# Side-chain chemistry at a minibinder interface with phosphoribosylanthranilate isomerase

A protein surface that mixes nonpolar, polar and charged side chains poses a chemical problem: a binder must cover the nonpolar groups while compensating the polar ones for any water it displaces. The target here, N-(5'-phosphoribosyl)anthranilate isomerase from Bacillaceae, presents such a surface to a 68-residue minibinder. All structures and binding outcomes are computed predictions, not measurements.

Target sequence: MNIKVCGHQSLQDVETTLKTDIGYLGFIFAPSKRRVQAEQVREWIDSVDIKEKKLVGVFVNASFEEIADILKVVPLDVIQCHGTESPAYILTLKQMTNCEIWKAIHHEPSAVERMKTYENTVEGYVIDAKVSGQWGGTGQTFAWEYIPQYIEEAKRQGAECYIAGGVNVDTIDQLLTYSPSAIDIASGSETNGVKDLAKIKTIEDKVISYVTASSR

Starting binder: MSYVEKFKKQYRSAYEYYKANGGEGKEDFKAALRYAIKLLEDGEQVSLSPEVAEELAKFLEEILAKLD

Co-folded model of the target and the binder:
Amino acid sequence: MNIKVCGHQSLQDVETTLKTDIGYLGFIFAPSKRRVQAEQVREWIDSVDIKEKKLVGVFVNASFEEIADILKVVPLDVIQCHGTESPAYILTLKQMTNCEIWKAIHHEPSAVERMKTYENTVEGYVIDAKVSGQWGGTGQTFAWEYIPQYIEEAKRQGAECYIAGGVNVDTIDQLLTYSPSAIDIASGSETNGVKDLAKIKTIEDKVISYVTASSR
Amino acid sequence: MSYVEKFKKQYRSAYEYYKANGGEGKEDFKAALRYAIKLLEDGEQVSLSPEVAEELAKFLEEILAKLD
């Protein structure tokens, strides 16, 4: 199971996540309490051994020029499109970079149909709760009985499916009962806005225990 | 399927999505097409011959014209 921790805001946050087996580090370049600048991120990753961890840049309806400028500074592995970016936008983005592209999909009745419109354009989906006036990262959950439909559609396309929204130490056990293929942790990884190693390790250990028990 | 065939199929599918969605996001679609044409004309596409790049740019121009 793939695990992403999103919203790294400092070198300390990066160093905290480096103490874990978490595979994906998220950085937010869109309007957010957790927004960072490309030069800050470059400085942090140059100060450490990032090892085999992947860097995810999160954007909301960014211009192609803005993304190109950020890519010149930070060697992102993944571009996560978390706004209303169309299939045409994704296709053009794929023309300018070799990054994996992930598309965020808000939970709603038409969400699976929307996923189908991105078929063969993205390597992953991020499914989260829809909150009016917010793009994501709210700590809200959606009706998780719908998770199997999202996983099935992503698998049909050969894409990953990250479950986001309200993933934390208190909710992880229930989430795991739906057998998610990947998870995305933002506020649930933090105490007072700083990445919390104990919370991240607790979630990681529960995932490992679940996967081990399920394989038996 | 060749790179050219895949490219055209993908952008045709994006056009059909745009139409099925009631033409929502027209300016964003135009912006995406113009930027892709720019990349092709500037020769920033890796491993494309000038002839292929011109063919794909003309194809995108045809879609762009349908949005007006």

At the start, the binder's first helix places Gln10, Tyr11 and Ala14 against a target helix bearing Ala88, Leu91, Thr92 and Gln95. Its second helix contributes Ala32, Tyr35, Ala36 and Leu39, spanning the target's Phe64, Thr92 and Met96. Each variant edits the current lead, initially this design, and is compared with it.

## 1. Positions 31 and 36

Binding after editing alanine 31 to tryptophan and alanine 36 to serine is predicted to be far worse than that of the current lead. In the second helix, Ala31 grazes the target's Phe64 and Ala36 rests on its Thr92. The variant has no reliable placement on the target. Crowding by the indole is plausible, but neither edit is isolated, and both are discarded.

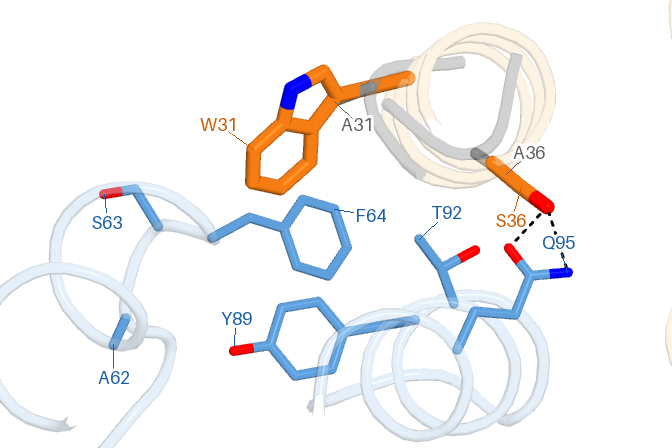
Alanine 31 to tryptophan and alanine 36 to serine near target Phe64, Tyr89, Thr92 and Gln95, with old side chains gray, new ones orange and target residues blue. Here and below, any dashes link polar atoms that lie close in one sampled model; the text goes by what most predictions agree on, which may be fewer bonds.

## 2. Position 36

Editing alanine 36 to leucine is likely detrimental to binding. Leucine meets the target's Gln95 instead of Thr92, while the binder's Tyr35 loses Thr92 and its Leu39 loses Gln95. The larger side chain probably props the helices apart, and alanine stays.

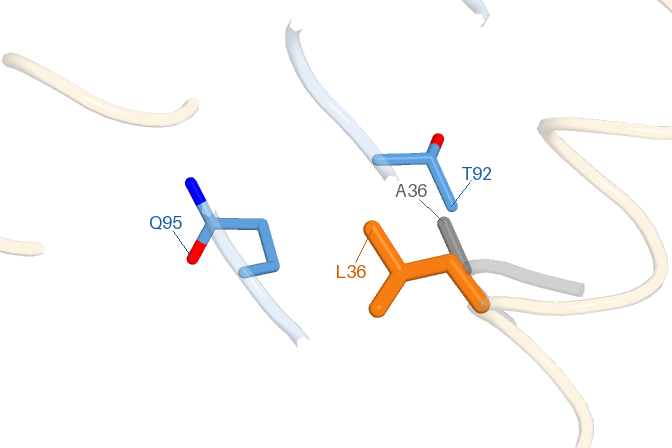
Alanine 36 to leucine beside target Thr92 and Gln95.

## 3. Position 13

Editing serine 13 to arginine seems, in the model, to favor complex formation. Serine, in the first helix, makes no persistent contact. Arginine forms a salt bridge with the target's Glu119 and hydrogen bonds to the backbone of Lys116 and Glu119. Its reach and positive charge apparently suit this patch, and the variant becomes the current lead.

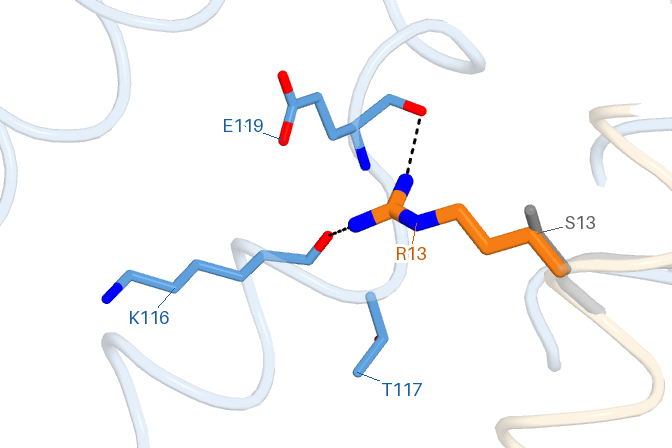
Serine 13 to arginine with target Lys116, Thr117 and Glu119.

## 4. Positions 14 and 35

Predicted binding after editing alanine 14 to phenylalanine and tyrosine 35 to glutamate is far worse than the current lead's. Ala14 sits against the target's Ala88, and Tyr35 covers its Phe64, Glu65 and Thr92. No dependable complex emerges for the variant. A ring may not fit at position 14, or the new carboxylate may repel Glu65; both edits are dropped.

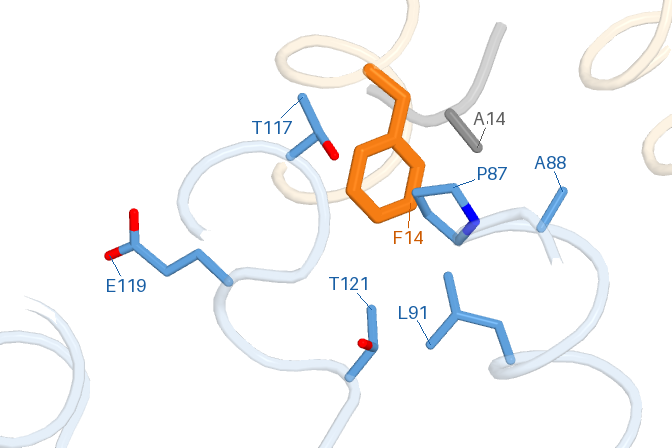
Alanine 14 to phenylalanine among target Pro87, Ala88, Leu91 and Thr117.

## 5. Position 11

Editing tyrosine 11 to aspartate is likely to be highly detrimental to binding. Tyr11 lies against the target's Leu91 and hydrogen bonds to both the side chain and backbone of Thr92. With aspartate, the binder's placement becomes uncertain. A short, charged group presumably cannot replace a ring that carries a hydroxyl, and tyrosine is retained.

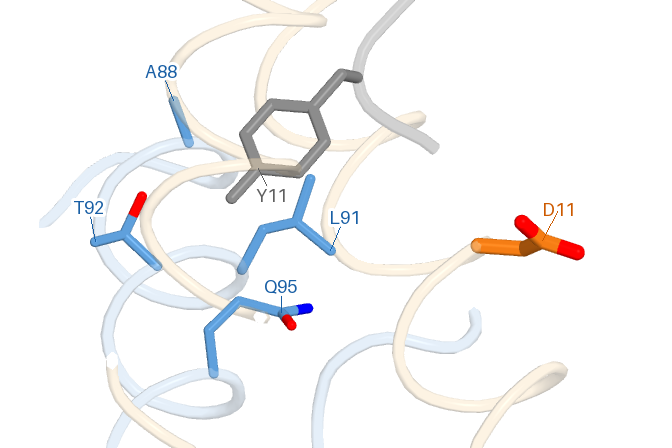
Tyrosine 11 to aspartate, laid onto the earlier design's pose, near target Leu91 and Thr92.

## 6. Position 11

Editing tyrosine 11 to alanine seems to strongly disfavor the modelled complex. Again no trustworthy arrangement replaces the contacts with target Leu91 and Thr92. Because alanine is neutral, the shared cause is probably the loss of tyrosine rather than added charge. The current lead stands.

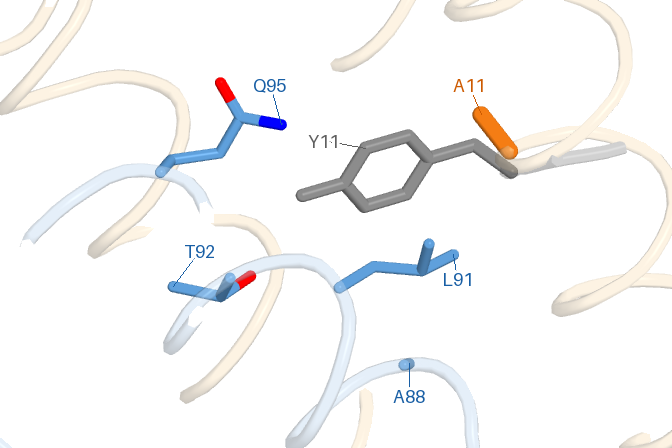
Tyrosine 11 to alanine, laid onto the earlier design's pose, near target Leu91 and Thr92.

## 7. Positions 31 and 36

Binding after editing alanine 31 to serine and alanine 36 to glycine is predicted to be on par with that of the current lead. Ser31 gives up a marginal contact with the target's Phe64, and Gly36 only brushes Thr92 and Gln95. Position 36 thus appears to tolerate shrinking better than enlargement. Neither edit is adopted.

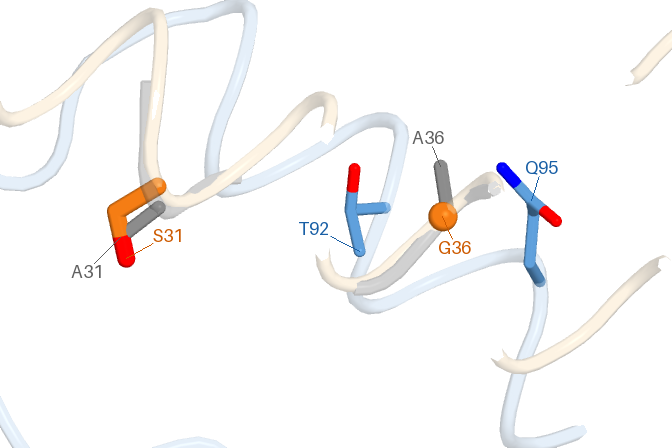
Alanine 36 to glycine and alanine 31 to serine, with target Thr92 and Gln95.

## 8. Positions 13, 35 and 45

Editing arginine 13 to leucine, tyrosine 35 to phenylalanine and glutamine 45 to aspartate is likely very detrimental to binding. The edits remove the charge facing target Glu119, the hydroxyl from the ring covering Phe64, and the loop amide that hydrogen bonds to Gln95. The resulting complex is too uncertain to assign blame, and the variant is set aside.

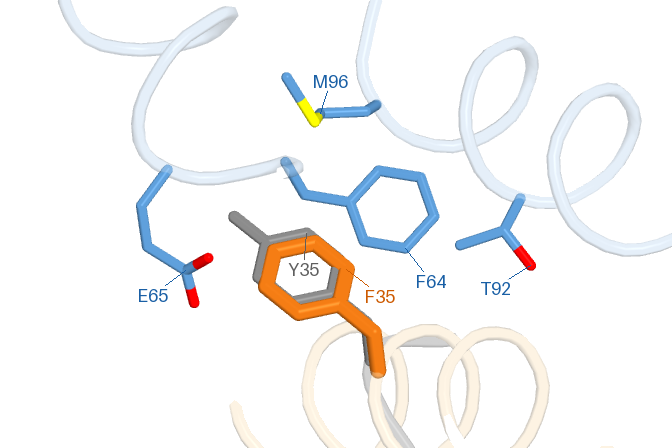
Tyrosine 35 to phenylalanine with target Phe64, Glu65, Thr92 and Met96.

## 9. Position 39

Editing leucine 39 to asparagine seems to sharply disfavor the predicted complex. Leucine, in the second helix, nestles against the target's Gln95 and Met96, whereas asparagine scarcely reaches Met96. A polar amide is probably a poor cover for methionine, so leucine remains.

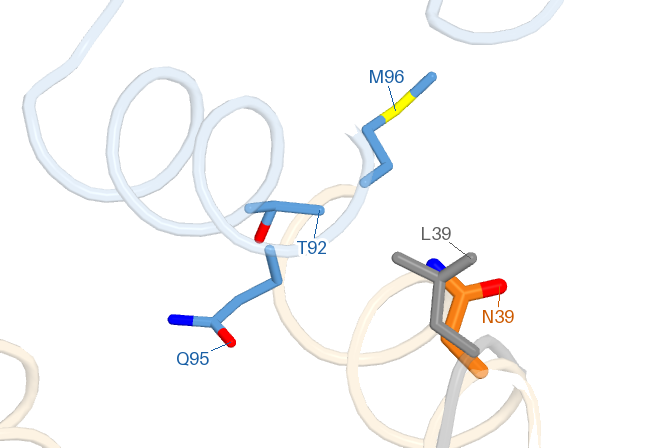
Leucine 39 to asparagine near target Thr92, Gln95 and Met96.

## 10. Position 46

Binding after editing valine 46 to lysine is predicted to be better than that of the current lead. This loop valine has no lasting contact, and lysine merely grazes the target's Lys94, a like charge. The contacts do not explain the gain, but the edit is carried forward.

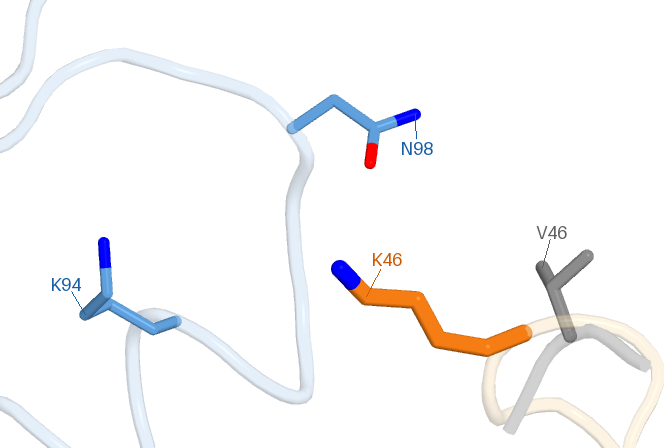
Valine 46 to lysine near target Lys94 and Asn98.

## 11. Positions 24 and 29

Editing glutamate 24 to lysine and phenylalanine 29 to methionine is likely beneficial for binding. Loop position 24 stays clear of the target, and Met29 keeps the phenylalanine's contact with target Ala88. Elsewhere, the binder's Ala14 gains contact with Pro87 and its Asp28 hydrogen bonds to Ser86. Flexible methionine may allow closer seating, although the charge reversal could also contribute. Both edits enter the current lead.

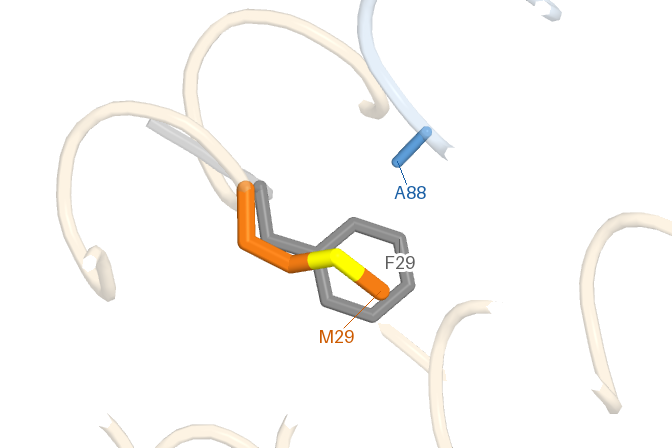
Phenylalanine 29 to methionine beside target Ala88.

## 12. Positions 7, 10 and 35

Editing phenylalanine 7 to isoleucine, glutamine 10 to glutamate and tyrosine 35 to phenylalanine seems to disfavor the modelled complex. Ile7 retains little of the ring's contact with target Gln95, and the binder's Tyr3 loses its hydrogen bond there. Glu10 still meets Leu91 but bonds to the side chain of Asn120 instead of its backbone. Phe35 keeps the tyrosine's partners, which points tentatively to the first-helix edits. None is kept.

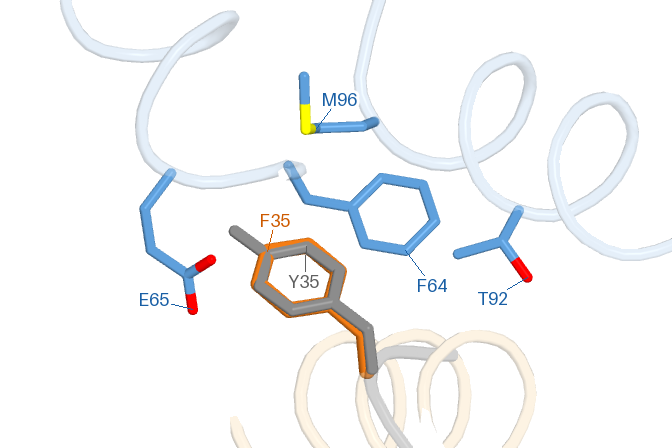
Tyrosine 35 to phenylalanine against target Phe64, Glu65, Thr92 and Met96.

## 13. Position 10

Predicted binding after editing glutamine 10 to histidine is far worse than the current lead's. Histidine touches the target's Leu91 and Asn120 but lacks glutamine's hydrogen bond to the Asn120 backbone. The binder's Tyr11 gains a bond to Gln95, yet Tyr3 loses its own, Arg13 releases the Glu119 backbone and Tyr35 leaves Glu65. The stiffer ring may shift the whole interface, and glutamine stays.

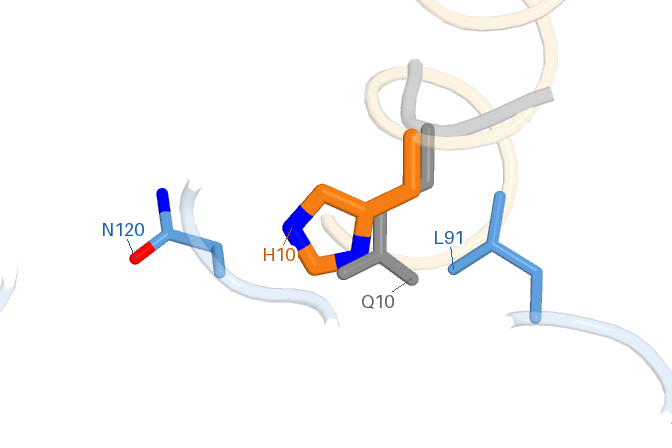
Glutamine 10 to histidine with target Leu91 and Asn120.

## 14. Positions 13 and 32

Editing arginine 13 to asparagine and alanine 32 to histidine is likely to be strongly detrimental to binding. Asn13 abandons the target's Lys116 and Glu119. His32 keeps Phe64 and the backbone hydrogen bond with Thr92 but trades Ala88 for Tyr89. The binder's Tyr11 gains Gln95, while Tyr3, Asp28 and Tyr35 lose Gln95, Ser86 and Glu65, respectively. Lost charge or added bulk could be responsible, and both edits are discarded.

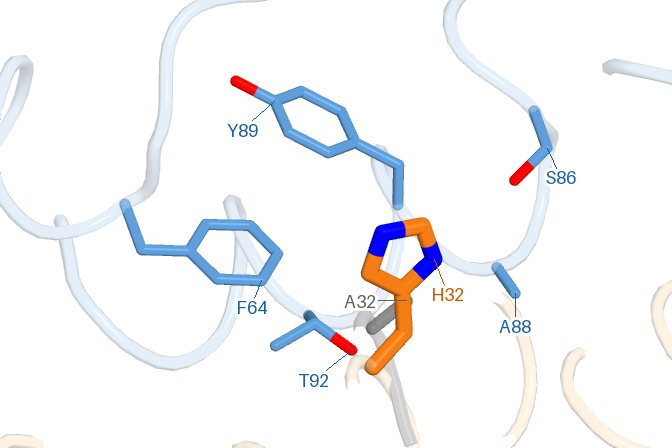
Alanine 32 to histidine among target Phe64, Ala88, Tyr89 and Thr92.

## 15. Position 13

Editing arginine 13 to lysine seems to leave predicted complex formation unaffected. Lysine only skims the target's Lys116 and Glu119, without arginine's salt bridge or hydrogen bonds. A long, positive side chain may therefore matter more than those particular bonds. The current lead keeps arginine.

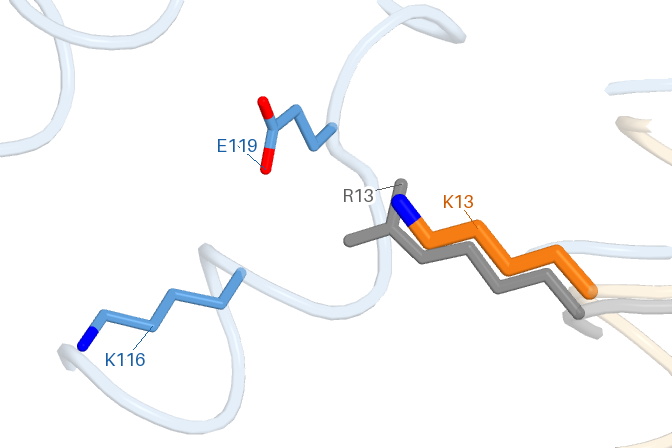
Arginine 13 to lysine near target Lys116 and Glu119.

## 16. Positions 21, 28 and 32

Binding after editing asparagine 21 to glutamate, aspartate 28 to glutamine and alanine 32 to serine is predicted to be better than that of the current lead. Position 21, previously unengaged in the first helix, forms a salt bridge with the target's Arg114. Gln28 keeps the hydrogen bond to Ser86, adds one to its backbone and lies against Tyr89. Ser32 preserves alanine's contacts. The new interactions plausibly explain the gain, although no edit is isolated, and all are kept.

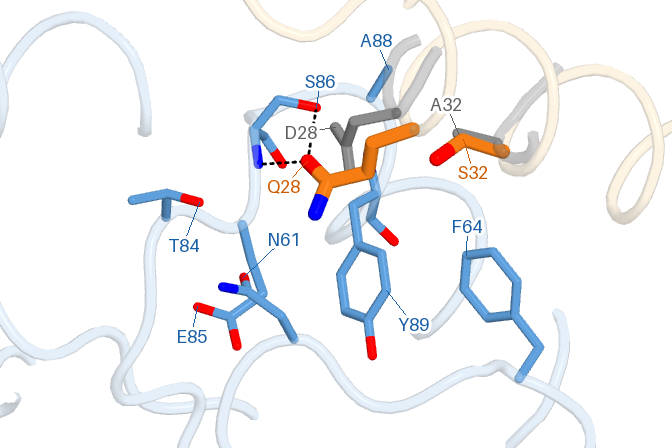
Alanine 32 to serine and aspartate 28 to glutamine near target Phe64, Ser86, Ala88 and Tyr89.

## What the target wants from a binder

Variant 16 is the best design overall, with a confidently modelled interface and far better predicted binding than the start. It carries Arg13, Glu21, Lys24, Gln28, Met29, Ser32 and Lys46.

Final binder: MSYVEKFKKQYRRAYEYYKAEGGKGKEQMKASLRYAIKLLEDGEQKSLSPEVAEELAKFLEEILAKLD

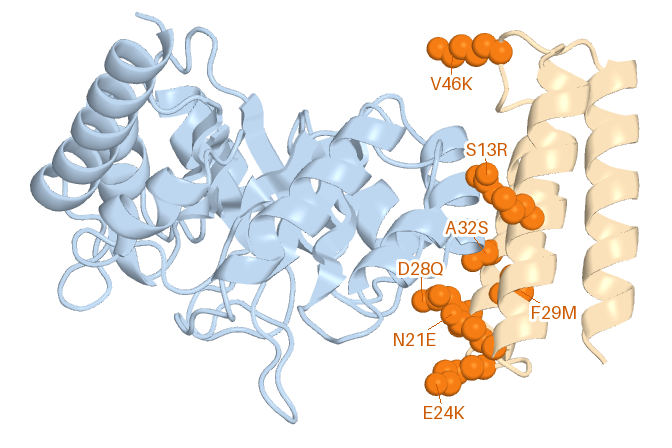
The final complex, with the target pale blue, the binder pale orange and side chains that differ from the start as orange spheres.

The predictions favor tyrosine at binder position 11 against target Leu91 and Thr92, glutamine at 10 for the Asn120 backbone, and nonpolar leucine at 39 against Met96. They also favor a small residue at 36 and, on evidence from combined edits only, small residues at 14, 31 and 32 and aromatic rings at 7 and 35.

Around this core, the models prefer a long, positive side chain at 13 near target Glu119, although the final Arg13 retains only its bond to that residue's backbone. Glutamate at 21 facing Arg114 and glutamine at 28 facing Ser86 are supported as part of a group, as are Lys24 and Met29; Lys46 is favored without a clear reason. The predictions argue against bulk where the helices approach closely, against removing Tyr11, and against histidine at 10 or a short polar residue at 39.